# A helical minibinder against the BACK domain of Kelch-like protein 7

A lone phenylalanine marks this site on the BACK domain of human Kelch-like protein 7, with a leucine-rich patch to one side and a histidine and two glutamates to the other. A 90-residue minibinder meets it with two helices and their connecting loop. Every structure and binding effect described here is computed, not measured.

Target sequence: CLGISVLAECLDCPELKATADDFIHQHFTEVYKTDEFLQLDVKRVTHLLNQDTLTVRAEDQVYDAAVRWLKYDEPNRQPFMVDILAKVRFPLISKNFLSKTVQ

Starting binder: SKIRKIIRLVENFRNYSPSMKKKILPLVILILREFVKKLRKIAKKLKKHRRKKLRKLIRKLVKRINNKDYKNEQDSIEIIKLMYEIRDIV

Computed backbone of the complex, before any changes:
């Protein structure tokens, strides 16, 4: 489904892109566990995690998505850790946690 | 290229769970139909022999898209084969 959003953009189909993006937001708990999600660049992940329309059971799932993405390519993604984790809308981000994941 | 992205989309679709396939199938059909519209525009600009080849492949693609059992593994395999053949023409 993430590939559908990208293709809709490439084909200049904004209505289909909007539909695909709504689907991603409504089914986010299934989408973030896919290899497609792990391959997203930082811009797309940041935008997606910043959406207030994501359907999740708890903010822990947004946090889990961010951590999975960061760990997939940790050497190249570590500089974005603070920005990505800031999109988690909870004060679950602790100073101790940030120190461990930055290192 | 758009064709490579479609191939990867169909490959990823094959690997989804049956529940997820049911949910995303309508979106896959819509994106393939939009691609067919683009292919028809490209065909108008090709030389006669290539145009006939491409239009034949488009017809085969549309048949697979319109098959209500698209979630069938064989339909996905055939769509991927058609994408490779289309790539060689365009």
């Amino acid at each position: 489904c993430l590939g559908i959003s990208v293709l809709a953009e490439c084909l200049d189909c904004p209505e289909l892109k909007a539909t695909a993006d709504d689907f991603i937001h409504q089914h986010f708990t299934e989408v973030y566990k896919t290899d497609e999600f792990l391959q997203l660049d930082v811009k797309r992940v940041t935008h997606l995690l910043n959406q207030d329309t994501l359907t999740v059971r708890a903010e822990d799932q947004v946090y889990d998505a961010a951590v999975r993405w960061l760990k997939y390519d940790e050497p190249n993604r570590q500089p974005f850790m603070v920005d990505i984790l800031a999109k988690v809308r909870f004060p679950l981000i602790s100073k101790n946690f940030l120190s461990k994941t930055v290192q | 290229s758009k064709i490579r992205k479609i191939i990867r989309l169909v490959e990823n679709f094959r690997n989804y769970s049956p529940s997820m396939k049911k949910k995303i199938l309508p979106l896959v059909i819509l994106i393939l139909r939009e691609f067919v519209k683009k292919l028809r525009k490209i065909a108008k600009k090709l030389k006669k022999h290539r145009r006939k080849k491409l239009r034949k492949l488009i017809r085969k693609l549309v048949k697979r898209i319109n098959n209500k059992d698209y979630k069938n593994e064989q339909d996905s395999i055939e769509i991927i084969k058609l994408m490779y053949e289309i790539r060689d023409i365009v």

Mutations are always in the binder, and each round builds on the best design so far, initially the starting sequence.

## The tip of helix 1 and the face of helix 2

Round 1 makes K2Y, replacing a helix 1 lysine that rests against target C10 and L11. The K2Y variant shows no predicted gain or loss and is not kept. The tyrosine retains both contacts and hydrogen-bonds to the target C10 backbone, but binder N12 loses its hydrogen bond to target E36, perhaps offsetting the benefit.

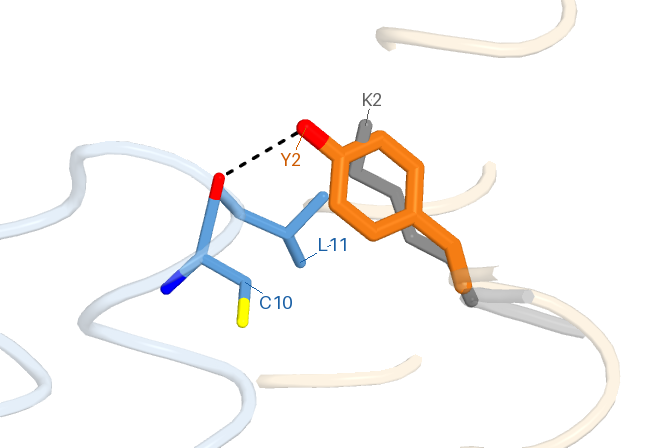
K2Y beside target C10 and L11, with the old side chain gray, the new one orange and target residues blue. Throughout, dashed lines are the polar contacts of just the one model drawn; the discussion ignores those that don't recur across predictions.

Round 2 pairs I24Y and I31A in helix 2, where I24 touches target F23 and I31 nestles among target L7, A8, L11 and L16. The complex is predicted to be looser than with the best design so far. The binder cannot be placed reliably, and neither mutation can be blamed alone.

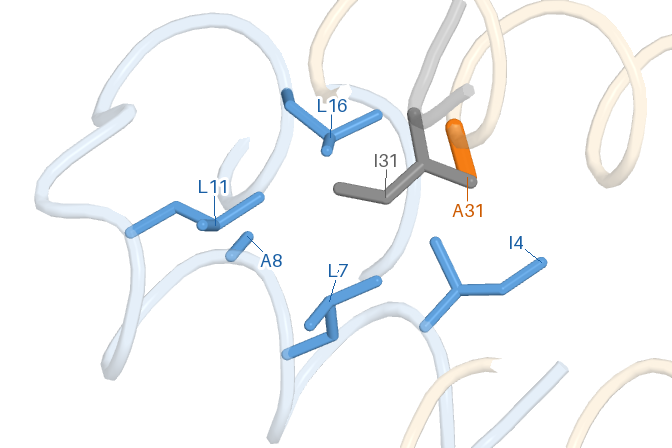
I31A among target I4, L7, A8, L11 and L16.

Round 3 combines K23Q and F35M in helix 2. K23 lies against target F23 and H27 and forms a salt bridge with target E30, while F35 grazes target L11. After these mutations, the binder shows a large loss in predicted affinity. Its pose is uncertain, but neutral glutamine cannot form the salt bridge, which may contribute.

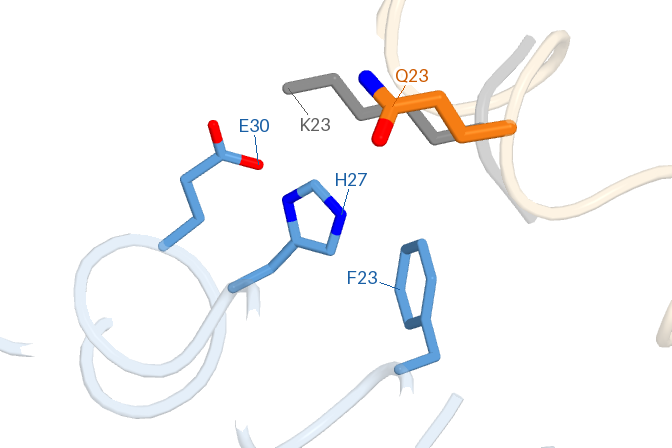
K23Q near target F23, H27 and E30.

Round 4 changes that salt-bridging lysine alone, with K23M. This form is predicted to grip the target less tightly, and no dependable pose emerges. Methionine has similar reach but no charge, suggesting that the positive charge matters here.

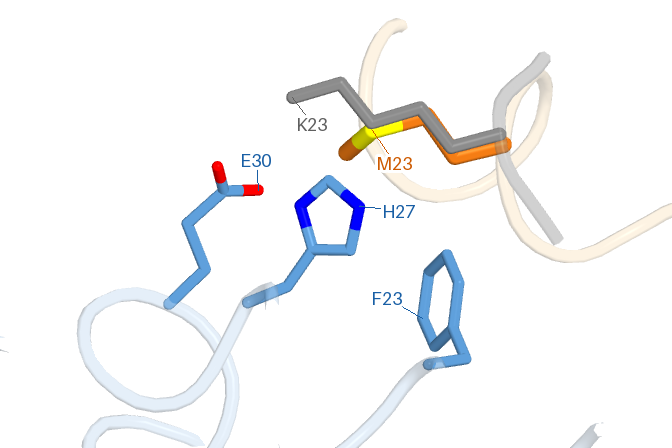
K23M near target F23, H27 and E30.

Round 5 joins K2Y, beside target C10 and L11, with K23N, facing target F23, H27 and E30. The pair leaves the modelled hold looser, with contacts unresolved. Since K2Y alone is neutral, the short, uncharged asparagine is the likelier cause.

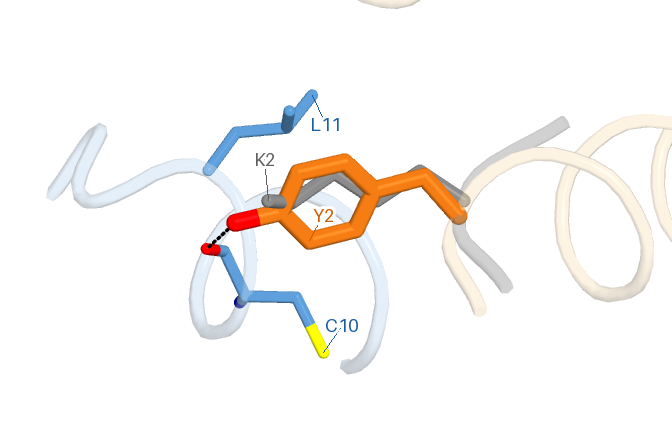
K2Y beside target C10 and L11.

## The connecting loop and the leucine patch

Round 6 makes Y16P and I24Y. Loop residue Y16 hydrogen-bonds to target E36 and the target C1 backbone, and I24 meets target F23. The variant is predicted to bind far worse and is dropped. Its placement is unclear. Proline lacks the tyrosine hydroxyl and constrains the backbone, a plausible cost, though I24Y may share the blame.

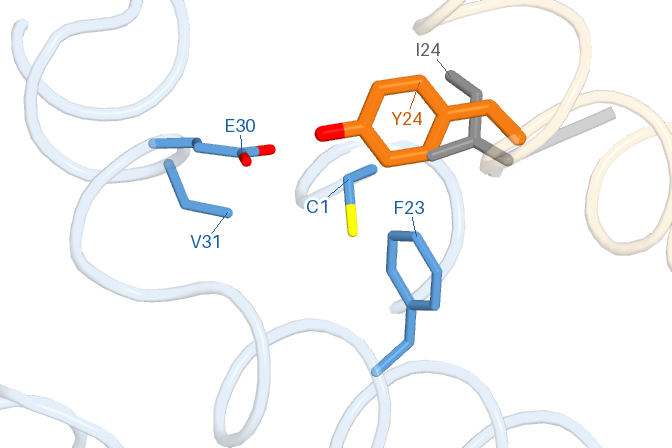
I24Y near target C1, F23, E30 and V31.

Round 7 makes L9V, shortening a helix 1 leucine that touches target I4 and L7. The modelled complex is likely no different in strength, so the starting design stays. Valine meets target G3 and I4, while binder N12 loses contact with target E36. A smaller hydrophobic residue seems sufficient here.

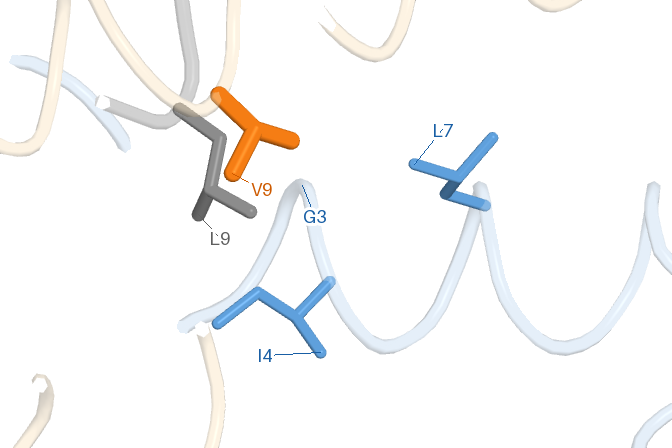
L9V beside target G3, I4 and L7.

Round 8 makes I31Y, where the isoleucine sits among target L7, A8, L11 and L16. After I31Y, computed affinity falls far below that of the best design so far. There is no trustworthy pose, but a bulky ring with a polar tip probably fits poorly in this nonpolar patch.

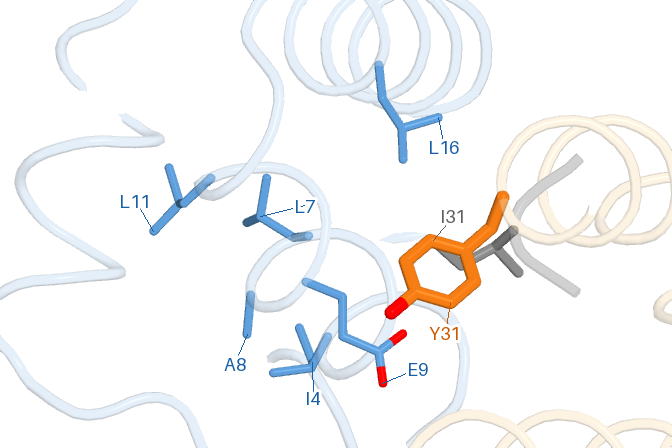
I31Y among target I4, L7, A8, E9, L11 and L16.

Round 9 combines K23Q and I31A, altering both the salt bridge to target E30 and the contact with the leucine patch. This form is expected to grip less tightly. Glutamine keeps target F23 and hydrogen-bonds to target H27, while alanine only brushes target I4, L7 and L16. The hydrogen bond may not repay the lost salt bridge, although the two mutations are not separated.

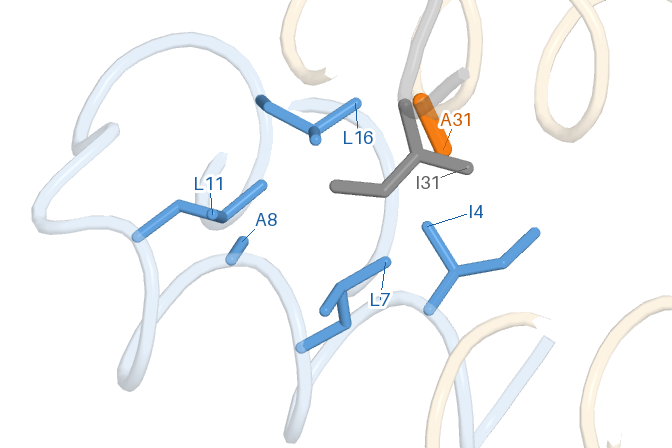
I31A facing target I4, L7, A8, L11 and L16.

Round 10 pairs Y16I, at the tyrosine bonded to target C1 and E36, with V28I, at a helix 2 valine that skims target I4. They leave the predicted hold far looser and the binder's position in doubt. Isoleucine's side chain cannot make hydrogen bonds, which may explain part of the loss.

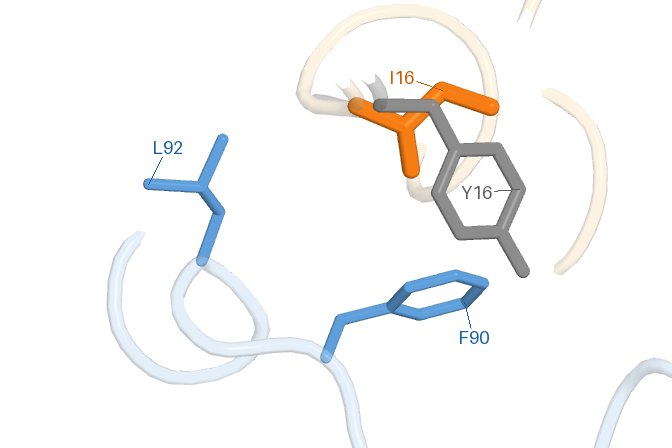
Y16I with target F90 and L92, the old binder laid onto the new pose.

## Both helices, from the leucine patch to the phenylalanine

Round 11 makes I6Y and K23Y. I6, in helix 1, leans on target L7, and K23 meets target F23, H27 and E30. The variant is predicted to bind far worse and is dropped. Without a reliable pose, added bulk and lost charge both remain possible causes.

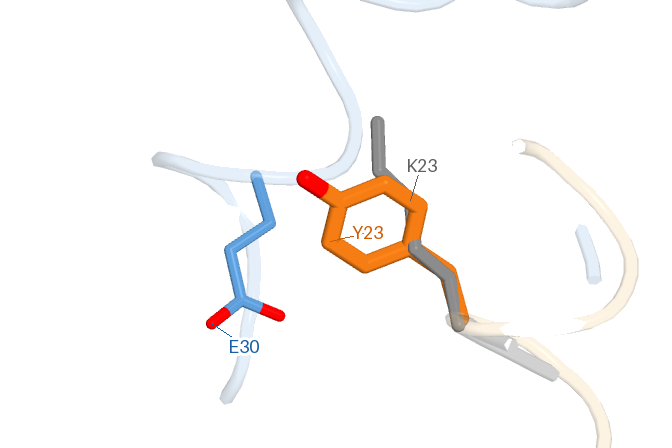
K23Y with target E30, the old binder laid onto the new pose.

Round 12 introduces K23L at the salt bridge and I31M over the leucine patch. The complex is predicted to be looser. Leucine touches target F23 and E30, methionine meets target I4, L7 and L16, and binder K2 and K5 lose target C10. Leaving the glutamate beside an uncharged residue may be part of the cost.

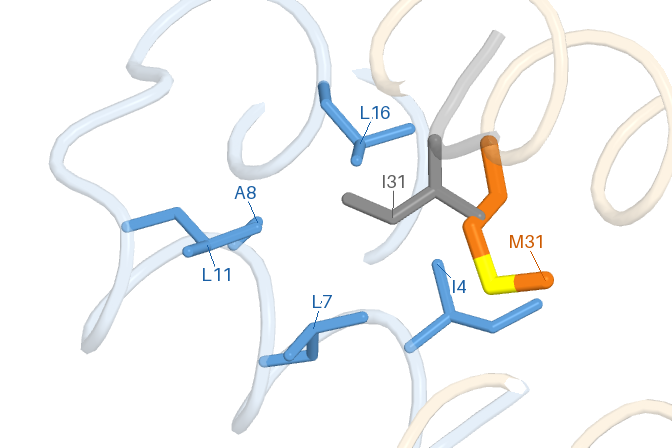
I31M among target I4, L7, A8, L11 and L16.

Round 13 makes K2M and K38I. K2 contacts target C10 and L11, and K38, in helix 2, just reaches target L11. The binder shows a loss in predicted affinity. Methionine keeps both contacts and isoleucine settles against target L11, but the binder loses its salt bridge to target E30 and its N12 hydrogen bond to target E36. These distant losses may outweigh the local packing.

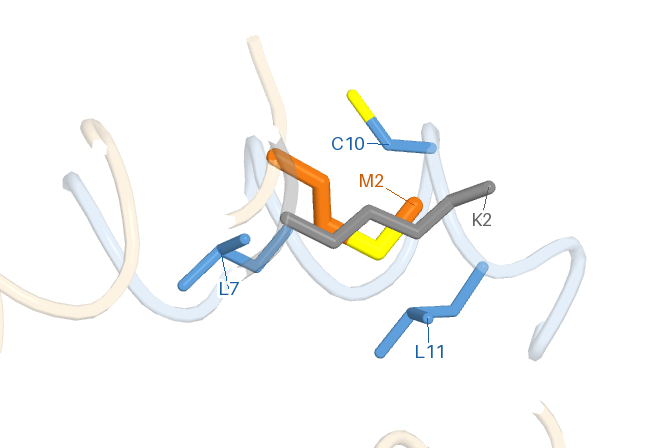
K2M beside target L7, C10 and L11.

Round 14 pairs K5I, at a helix 1 lysine spanning target V6, L7 and C10, with I24L, against target F23. This form is predicted to grip about as tightly and is not kept. Binder I5 retains only target L7, while binder L24 keeps target F23 and adds target C1, so gains and losses may cancel.

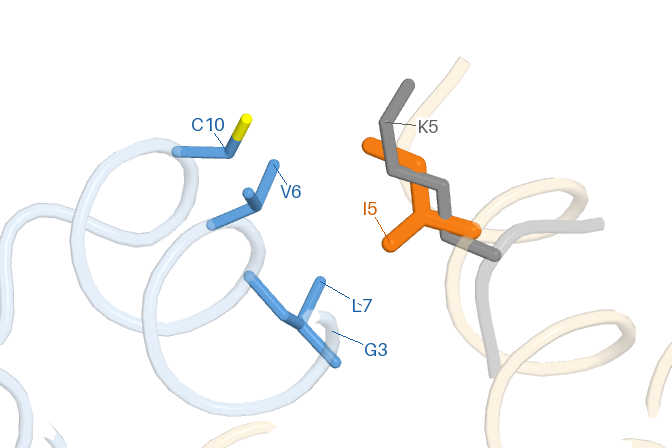
K5I beside target G3, V6, L7 and C10.

Round 15 makes M20R and K23M, at two helix 2 residues that both contact target F23 and E30. They leave the computed hold far looser, with no credible pose. The loss exceeds that of K23M alone, suggesting that arginine one turn away cannot replace the lysine and may disturb the packing that methionine 20 provides.

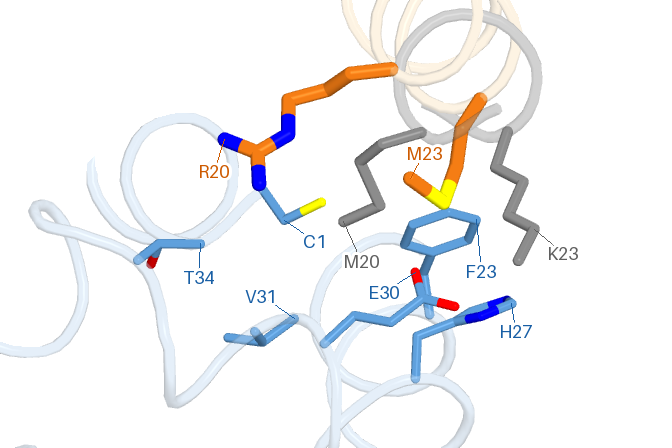
M20R and K23M near target F23, H27, E30 and V31.

## Side chains around target L7

Round 16 makes K2M, beside target C10 and L11, and I6A, at the isoleucine against target L7. The variant is predicted to bind better and becomes the best design so far. Methionine keeps target L11, alanine hardly reaches target L7, and binder V28 and I31 now press against target I4. Less bulk may let helix 2 settle closer, but neither mutation is tested alone.

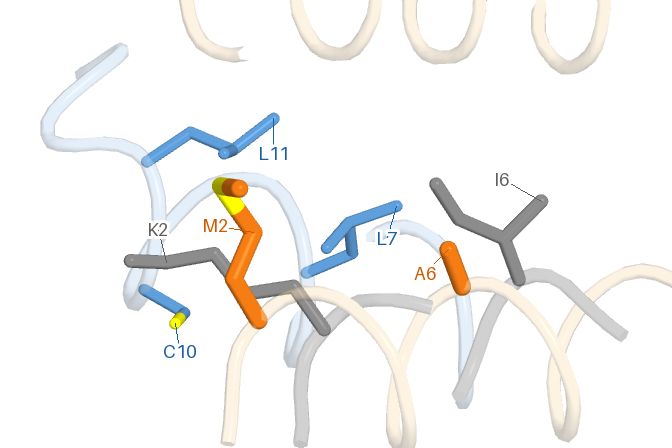
K2M and I6A beside target L7, C10 and L11.

Round 17 makes K5L and L9V. In this background, K5 touches target V6 and C10, and L9 touches target G3, I4 and L7. The complex is predicted to be slightly tighter, and both mutations carry forward. Binder L5 adds target L7, while V9 keeps its predecessor's partners. Leucine plausibly suits this nonpolar surface, though the earlier neutral L9V result comes from another background and cannot assign the credit.

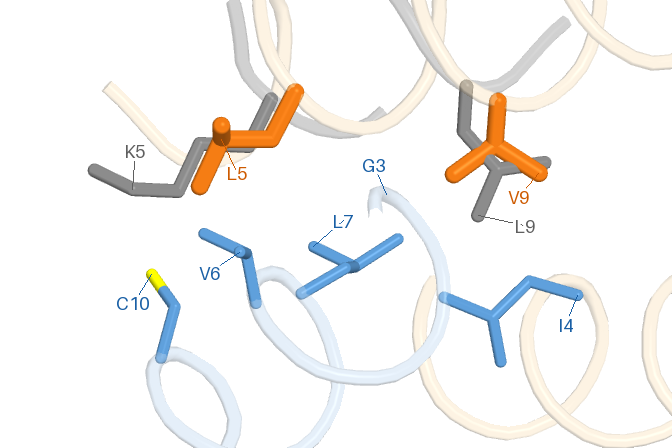
K5L and L9V beside target G3, I4, V6, L7 and C10.

Round 18 makes I31A alone, where the isoleucine now contacts target I4, L7, A8, L11 and L16. After I31A, the binder shows a gain in predicted affinity, and the mutation stays. Alanine retains target I4 and L16, binder E34 gains target L16, and binder K38 hydrogen-bonds to the target L11 backbone. A smaller side chain may let helix 2 approach more closely. The earlier losses with I31A could reflect its partner mutations or the different helix 1.

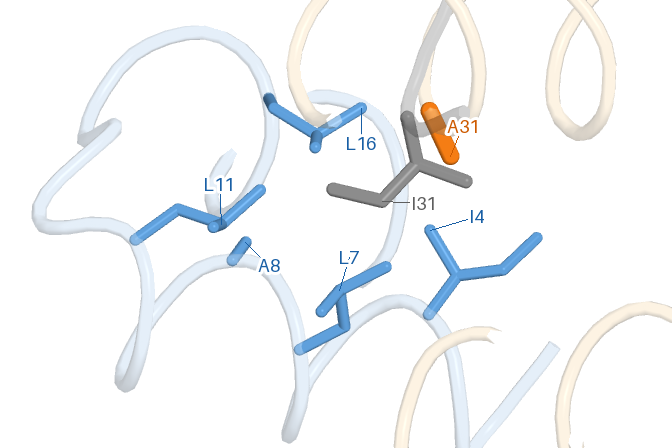
I31A among target I4, L7, A8, L11 and L16.

## The whole interface

The best design overall carries K2M, K5L, I6A, L9V and I31A. It is predicted to bind far better than the start, with moderate confidence in the modelled interface.

Final binder: SMIRLAIRVVENFRNYSPSMKKKILPLVILALREFVKKLRKIAKKLKKHRRKKLRKLIRKLVKRINNKDYKNEQDSIEIIKLMYEIRDIV

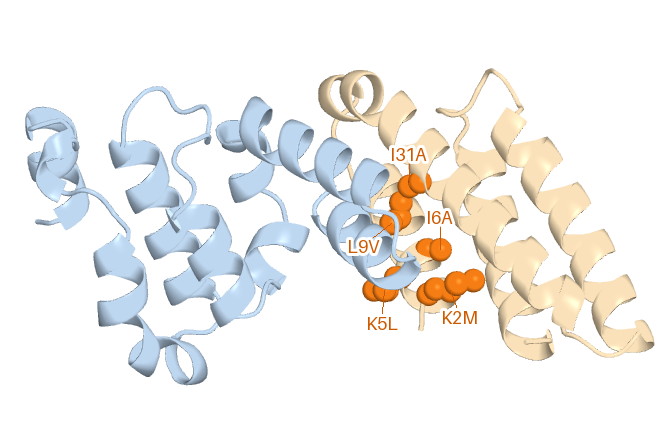
The final complex, with the target pale blue, the binder pale orange and side chains that differ from the start as orange spheres.

Over the target's leucine patch, the predictions favor nonpolar side chains of modest size: binder M2, L5 and V9, with alanine at positions 6 and 31. Binder L27 and L30 extend that surface, though neither is varied. Around target F23, the favored design keeps hydrophobic M20 and I24, plus two polar anchors. Binder K23 lies along the ring and pairs with target E30, and binder Y16 hydrogen-bonds to target C1 and E36.

The predictions argue against tyrosine at binder position 31 and against removing the charge at 23, since every variant lacking that lysine fares worse. Replacing Y16 also looks costly, although it is only tested alongside other mutations. This target appears to favor a close fit with its polar anchors intact over extra side-chain bulk.